# Design review: a minibinder against a RelE/ParE family toxin

The target was a type II toxin-antitoxin system RelE/ParE family toxin from Flavobacteriales.

Target sequence: MVERLEIAYSRKFVHSLDSQLNILFREGILNRIDRAEEMVGEVYEFIENNLDKAVDTPEKVHVAEKKYLRYMVNDKITWFFFFKQEVGKVIMNHVLNNQSPDFSEL

Starting binder and first template: EEFTWEEFKKRDKEKIRKLIERYKSGEIDYYEFYREFERIDFDLGPGSIYLLLRKIGYKMESGGPEYEEEAKELVEELVEELEEFLSQ

Structure prediction before any mutation:
Amino acid sequence: MVERLEIAYSRKFVHSLDSQLNILFREGILNRIDRAEEMVGEVYEFIENNLDKAVDTPEKVHVAEKKYLRYMVNDKITWFFFFKQEVGKVIMNHVLNNQSPDFSEL
Amino acid sequence: EEFTWEEFKKRDKEKIRKLIERYKSGEIDYYEFYREFERIDFDLGPGSIYLLLRKIGYKMESGGPEYEEEAKELVEELVEELEEFLSQ
């Protein structure tokens, strides 16, 4: 059973998600706007239903957020959703991918 | 000087409430509503609102009569979601 927490999304999260979607368009992984819209809905649904699978951000990873969720886009691309947790609330703040050397072992 | 979550939401709620009143009165149309809401730069909101904003943005950028009608419907949904947000 997954309990819903109040989840807020920062402008940085929304912007970084848009940047990640643009990468998928440039690489030919996305080629239709309606598929991009579906994917965004899937991302929000995943976050809301999988917060219990979040793990602590390792100290060696230089991001401010203490927790993240791992989301596999395909067999080569993984997104990381970094967030802060406050009492009864979660603030989703950043989307990064596994193509950075800092995140290859996440 | 950091605003608390509740204080930040209160400030944006007042701006949003006024904007909805102007839209419902016919003072501004769906396009003007979307553009002015975008200028509010709504932060720390729920995913459903940001998903609607993204969908509206895509329709506005695509152009054409079919996309215009879809954008109008999406703005009506956005107003409904915002009214629910304001009630919290």

All structures and outcomes here were computed predictions, not measurements.

## 1. Gly45 and Arg54

Valine in place of the binder's Gly45, with tyrosine in place of Arg54, brought a large predicted loss in binding. Gly45, in a loop, had made a backbone hydrogen bond with target Tyr9. Arg54, on helix 3, had formed a salt bridge with target Asp18 and rested against Val40. The variant could not be placed reliably, and the template stayed. Valine may have strained the loop and tyrosine lacked the charge, but neither swap was tested alone.

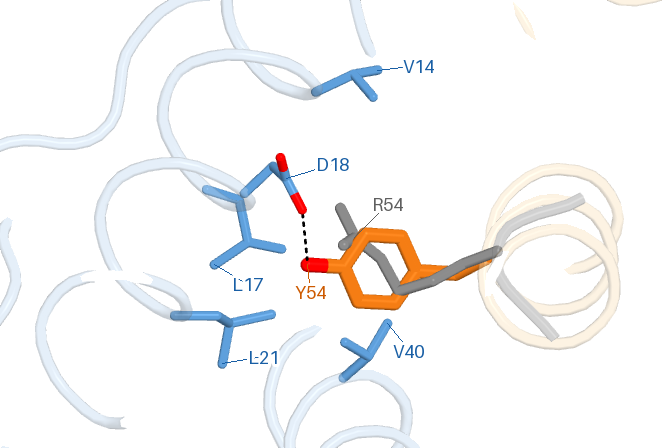
Tyrosine (orange) in place of Arg54 (gray), with target residues including Asp18 and Val40 in blue. Dashes in these pictures mark polar contacts in a single prediction; the discussion ignores those that don't recur across predictions.

## 2. Leu44 and Tyr50

Glutamine in place of both Leu44 and Tyr50 was a steep predicted regression. Leu44 had paired its backbone with target Tyr9 and touched Ser10, while Tyr50 had hydrogen-bonded to that same tyrosine's backbone and lain against its residue and target Val14. No dependable pose remained. Flexible, polar glutamine may have replaced the packing poorly at either site.

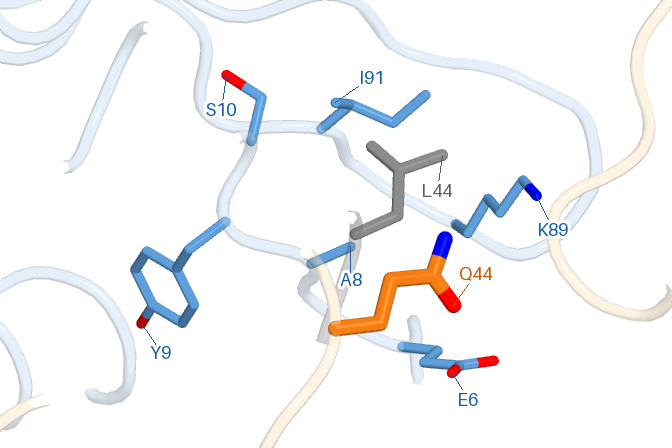
Glutamine in place of Leu44, near target Ala8, Tyr9 and Ser10.

## 3. Asp43

With tyrosine in place of Asp43, the binder was predicted to rank far below the template. This loop aspartate had held target Arg11 through packing, a salt bridge and a hydrogen bond to its backbone. The variant had no convincing bound position, plausibly because a neutral ring could not stand in for a compact carboxylate.

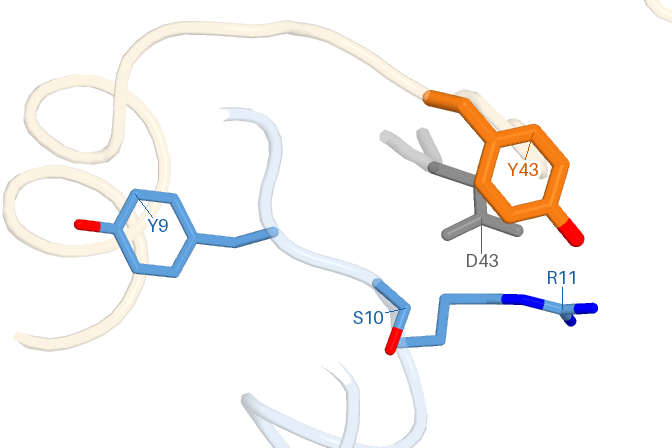
Tyrosine in place of Asp43, laid onto the template's pose beside target Ser10 and Arg11.

## 4. Leu44

As a result of glutamate in place of Leu44, predicted affinity fell sharply, and the complex could not be modelled with confidence. Glutamate could in principle have kept the backbone bond to target Tyr9, so the loss suggested that leucine's nonpolar side chain mattered, against target Ser10 or in shaping the loop.

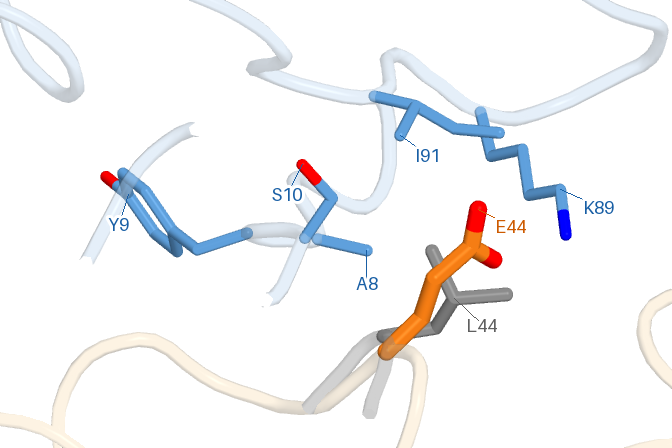
Glutamate in place of Leu44, near target Tyr9, Ser10 and Ile91.

## 5. Lys55 and Ser62

Leucine in place of Lys55 and alanine in place of Ser62 caused a large computed loss in binding. On helix 3, Lys55 had leaned on target Glu37, whereas Ser62 had no lasting contact. The variant's placement was uncertain. Removing a positive charge beside the glutamate was a possible cause, though the two swaps could not be separated.

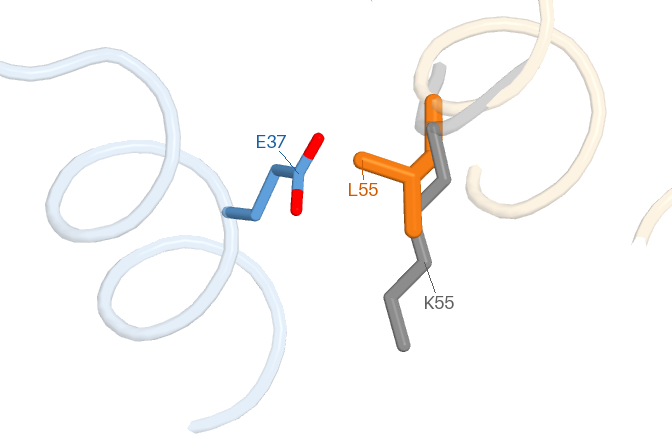
Leucine in place of Lys55, overlaid on the template's pose beside target Glu37.

## 6. Tyr58

Asparagine in place of Tyr58 was a large predicted improvement. The helix 3 tyrosine had rested on target Ile33 and Glu37. Asparagine still met Ile33 and now hydrogen-bonded to Glu37, suggesting that a small amide suited this partly charged patch better. The binder's Arg54 also settled against Glu37, although its Asp43 lost the salt bridge to target Arg11. This variant became the template.

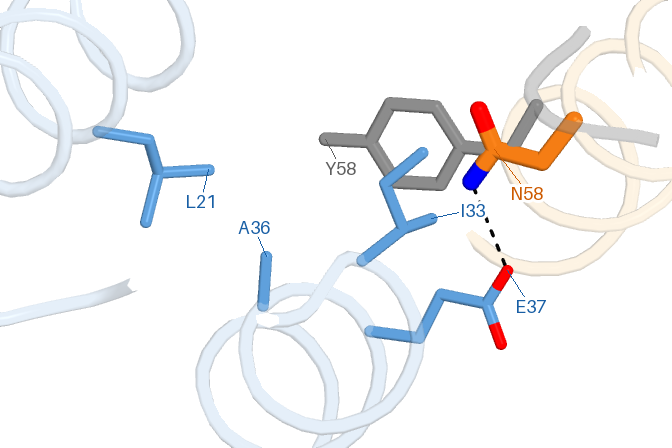
Asparagine in place of Tyr58, near target Ile33 and Glu37.

## 7. Glu1 and Leu51

With tyrosine in place of Glu1 and arginine in place of Leu51, the modelled binder ranked far below the template. Position 1 had no stable contact before or after. Leu51, on helix 3, had covered target Glu37 and Val40; arginine met target Gly41 instead, and the binder's Arg54 slipped off Glu37. The contacts pointed toward position 51 without isolating it.

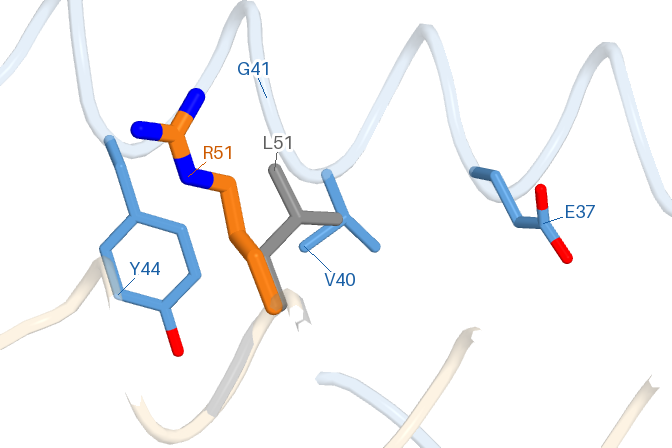
Arginine in place of Leu51, near target Glu37, Val40 and Gly41.

## 8. Leu51

As a result of asparagine in place of Leu51, much predicted affinity was lost. Asparagine touched target Tyr44 rather than Glu37 and Val40, and the binder's Arg54 again lost its contact with Glu37. This stretch of target helix appeared to prefer a hydrophobic partner.

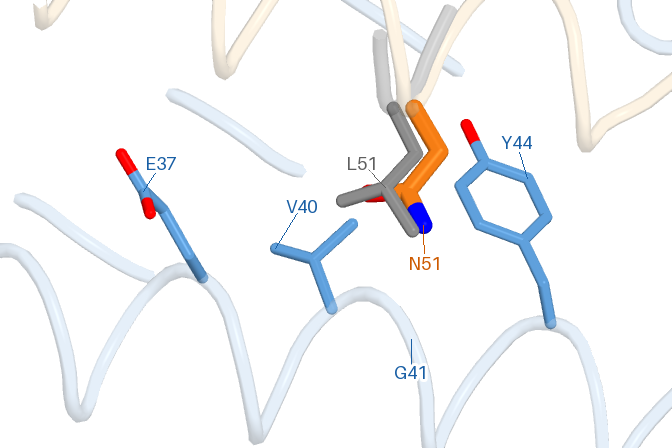
Asparagine in place of Leu51, near target Glu37, Val40 and Tyr44.

## 9. Trp5 and Leu51

Tyrosine in place of Trp5, together with asparagine in place of Leu51, gave a large predicted loss. Trp5, on helix 1, had made no persistent contact, while tyrosine hydrogen-bonded to target Glu6 and lay against it and Lys89. The changes around position 51 repeated those of variant 8, and the new contacts evidently did not compensate.

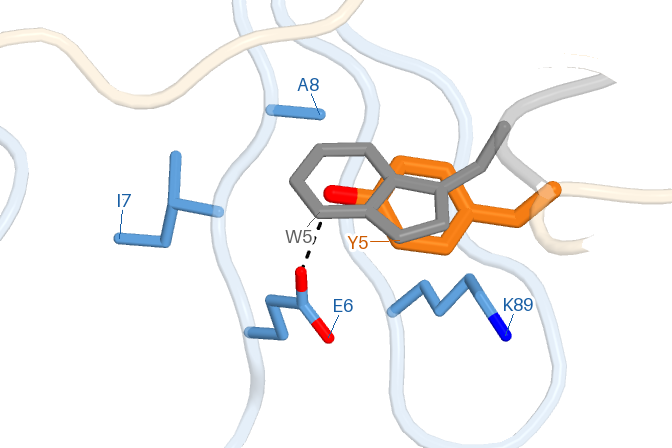
Tyrosine in place of Trp5, near target Glu6 and Lys89.

## 10. Lys13 and Gly47

Arginine in place of Lys13, with serine in place of Gly47, was a predicted improvement. Position 13, on helix 1, had no regular target partner in either form. Gly47, on helix 3, had only grazed target Tyr9 and Tyr44; serine nestled against both and hydrogen-bonded to target Glu48.

In the binder's loop, Asp41 gained hydrogen bonds to target Arg11 and His15, and Asp43 recovered its salt bridge. Serine seemed the likelier contributor, but neither swap was tested alone. Both entered the template.

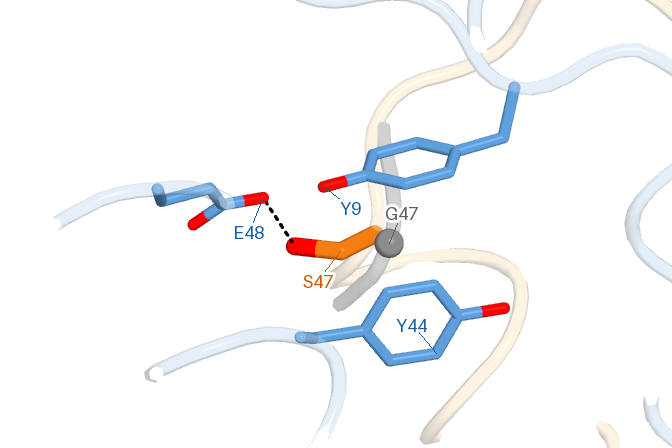
Serine in place of Gly47, near target Tyr9, Tyr44 and Glu48.

## 11. Asp43

With valine in place of Asp43, the binder's predicted rank fell far below the template's. Aspartate had touched target Ser10 and bonded to both the side chain and backbone of Arg11. Valine, like tyrosine earlier, left no trustworthy pose, suggesting that the missing carboxylate mattered more than the replacement's size.

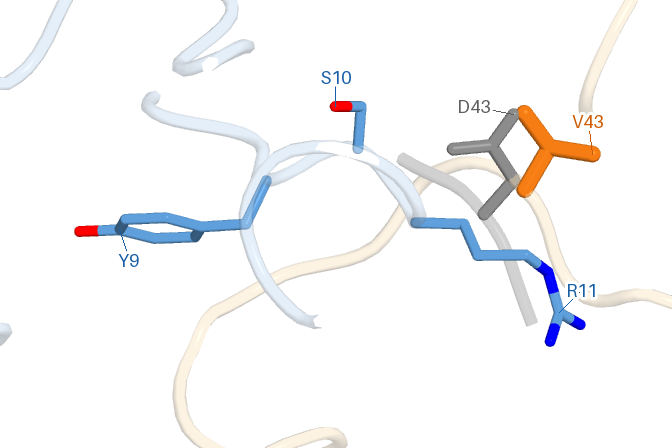
Valine in place of Asp43, near target Ser10 and Arg11.

## 12. Ser47

As a result of tryptophan in place of Ser47, computed affinity dropped steeply. The ring contacted target Tyr9, Tyr44 and Glu48, but serine's hydrogen bond to Glu48 disappeared, as did the backbone hydrogen bond between binder Asp41 and target Arg11. The added bulk may have disturbed the neighbouring loop.

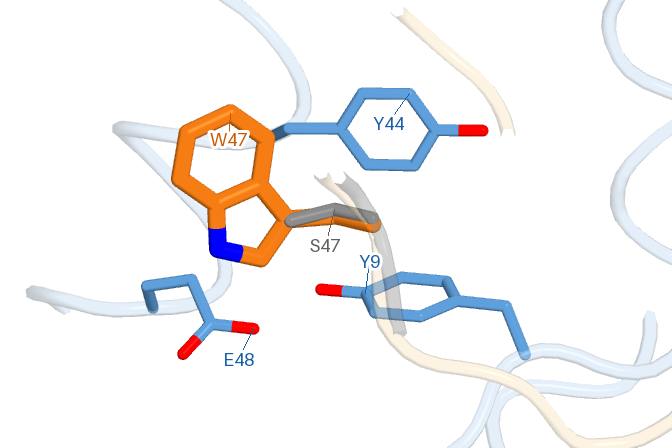
Tryptophan in place of Ser47, near target Tyr9, Tyr44 and Glu48.

## 13. Lys55

Arginine in place of Lys55 made no clear difference to predicted binding. It kept lysine's contact with target Glu37 and added a salt bridge, perhaps worth little where a positive charge already sat nearby. The template kept lysine.

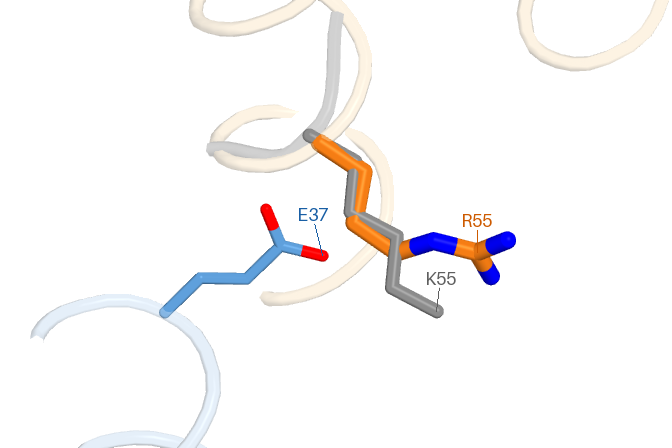
Arginine in place of Lys55, beside target Glu37.

## 14. Ser47

Phenylalanine in place of Ser47 was a severe predicted regression, with no reliable bound arrangement. Serine had fitted against target Tyr9 and Tyr44 while bonding to Glu48. Phenylalanine offered no hydroxyl and, like tryptophan, was probably too large.

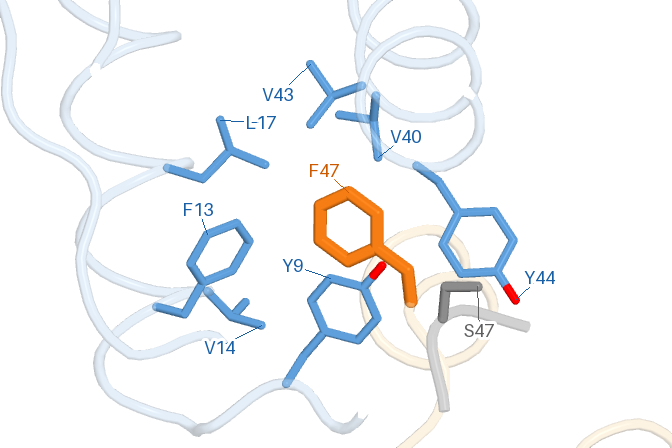
Phenylalanine in place of Ser47, near target Tyr9, Val14 and Tyr44.

## 15. Tyr50 and Lys55

With phenylalanine in place of Tyr50 and arginine in place of Lys55, the binder was predicted to rank below the template. Phenylalanine still met target Tyr9 and Val14, but lost the hydrogen bond to Tyr9 and the contact with Tyr44. Arg55 only brushed target Glu37. Binder Asp41 lost contacts with target Arg11 and His15, while new hydrogen bonds joined binder Trp5 to target Glu6 and binder Asp43 to Arg11. Since Arg55 alone had been neutral, the missing hydroxyl was the likelier cause.

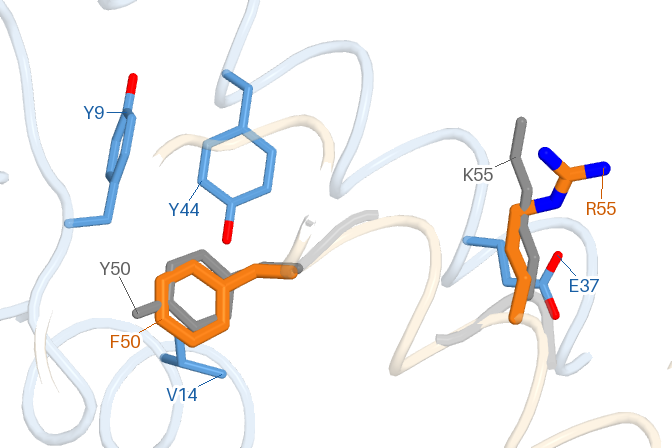
Phenylalanine in place of Tyr50 and arginine in place of Lys55, with target Tyr9, Val14, Glu37 and Tyr44.

## 16. Glu66

As a result of lysine in place of Glu66, predicted affinity was essentially neither gained nor lost. Neither residue engaged the target from this helix 4 site, which probably explained why the charge reversal was tolerated. The swap was not kept.

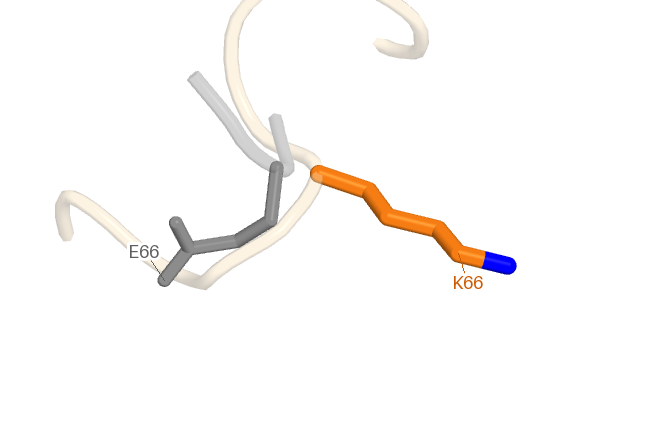
Lysine in place of Glu66, with no target residue close enough to draw.

## 17. Phe42

Tyrosine in place of Phe42 brought a predicted loss in binding. Both rings only skimmed target Arg11, but the adjacent binder Asp41 lost its hydrogen bond to target His15. The loop may have shifted, though the ring's own contacts did not explain the result.

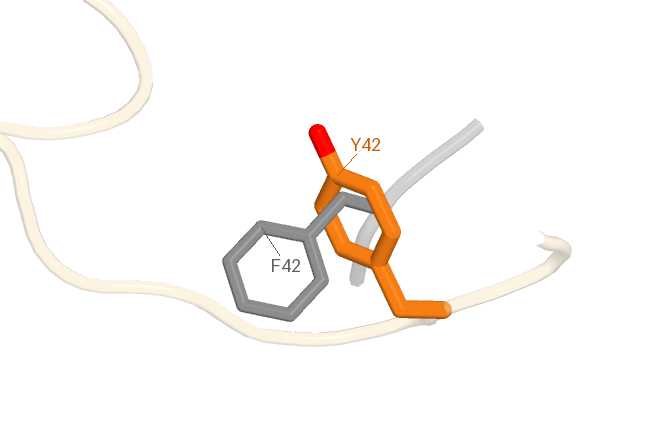
Tyrosine in place of Phe42, with no target residue near enough to show.

## The best design and what the target wants

The best design was variant 10, carrying arginine in place of Lys13, serine in place of Gly47 and asparagine in place of Tyr58. Its predicted binding ranked far above the start, and its interface was modelled with confidence.

Final sequence: EEFTWEEFKKRDREKIRKLIERYKSGEIDYYEFYREFERIDFDLGPSSIYLLLRKIGNKMESGGPEYEEEAKELVEELVEELEEFLSQ

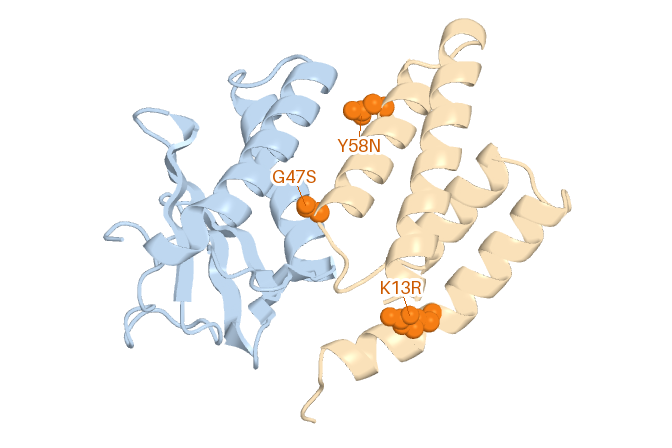
The whole final complex, with the target pale blue, the binder pale orange and the side chains that differ from the start as orange spheres.

In the binder's loop, the predictions favored aspartates at 41 and 43 facing target Arg11, with Asp41 also reaching His15. Leu44 and Gly45 paired their backbones with target Tyr9, and nonpolar leucine was preferred at 44.

On helix 3, they favored a small hydrogen-bonding residue at 47 for target Glu48, tyrosine with its hydroxyl at 50 for target Tyr9, and hydrophobic leucine at 51 against target Val40. The best model also had arginine at 54 for target Asp18, lysine at 55 beside target Glu37 (where arginine did about as well), and a compact amide at 58 for target Ile33 and Glu37.

The predictions disfavored removing the carboxylate at 43, polar or charged replacements at 44 and 51, aromatic bulk at 47 and tyrosine at 42. Added contacts did not by themselves improve predicted binding, especially when existing ones were given up.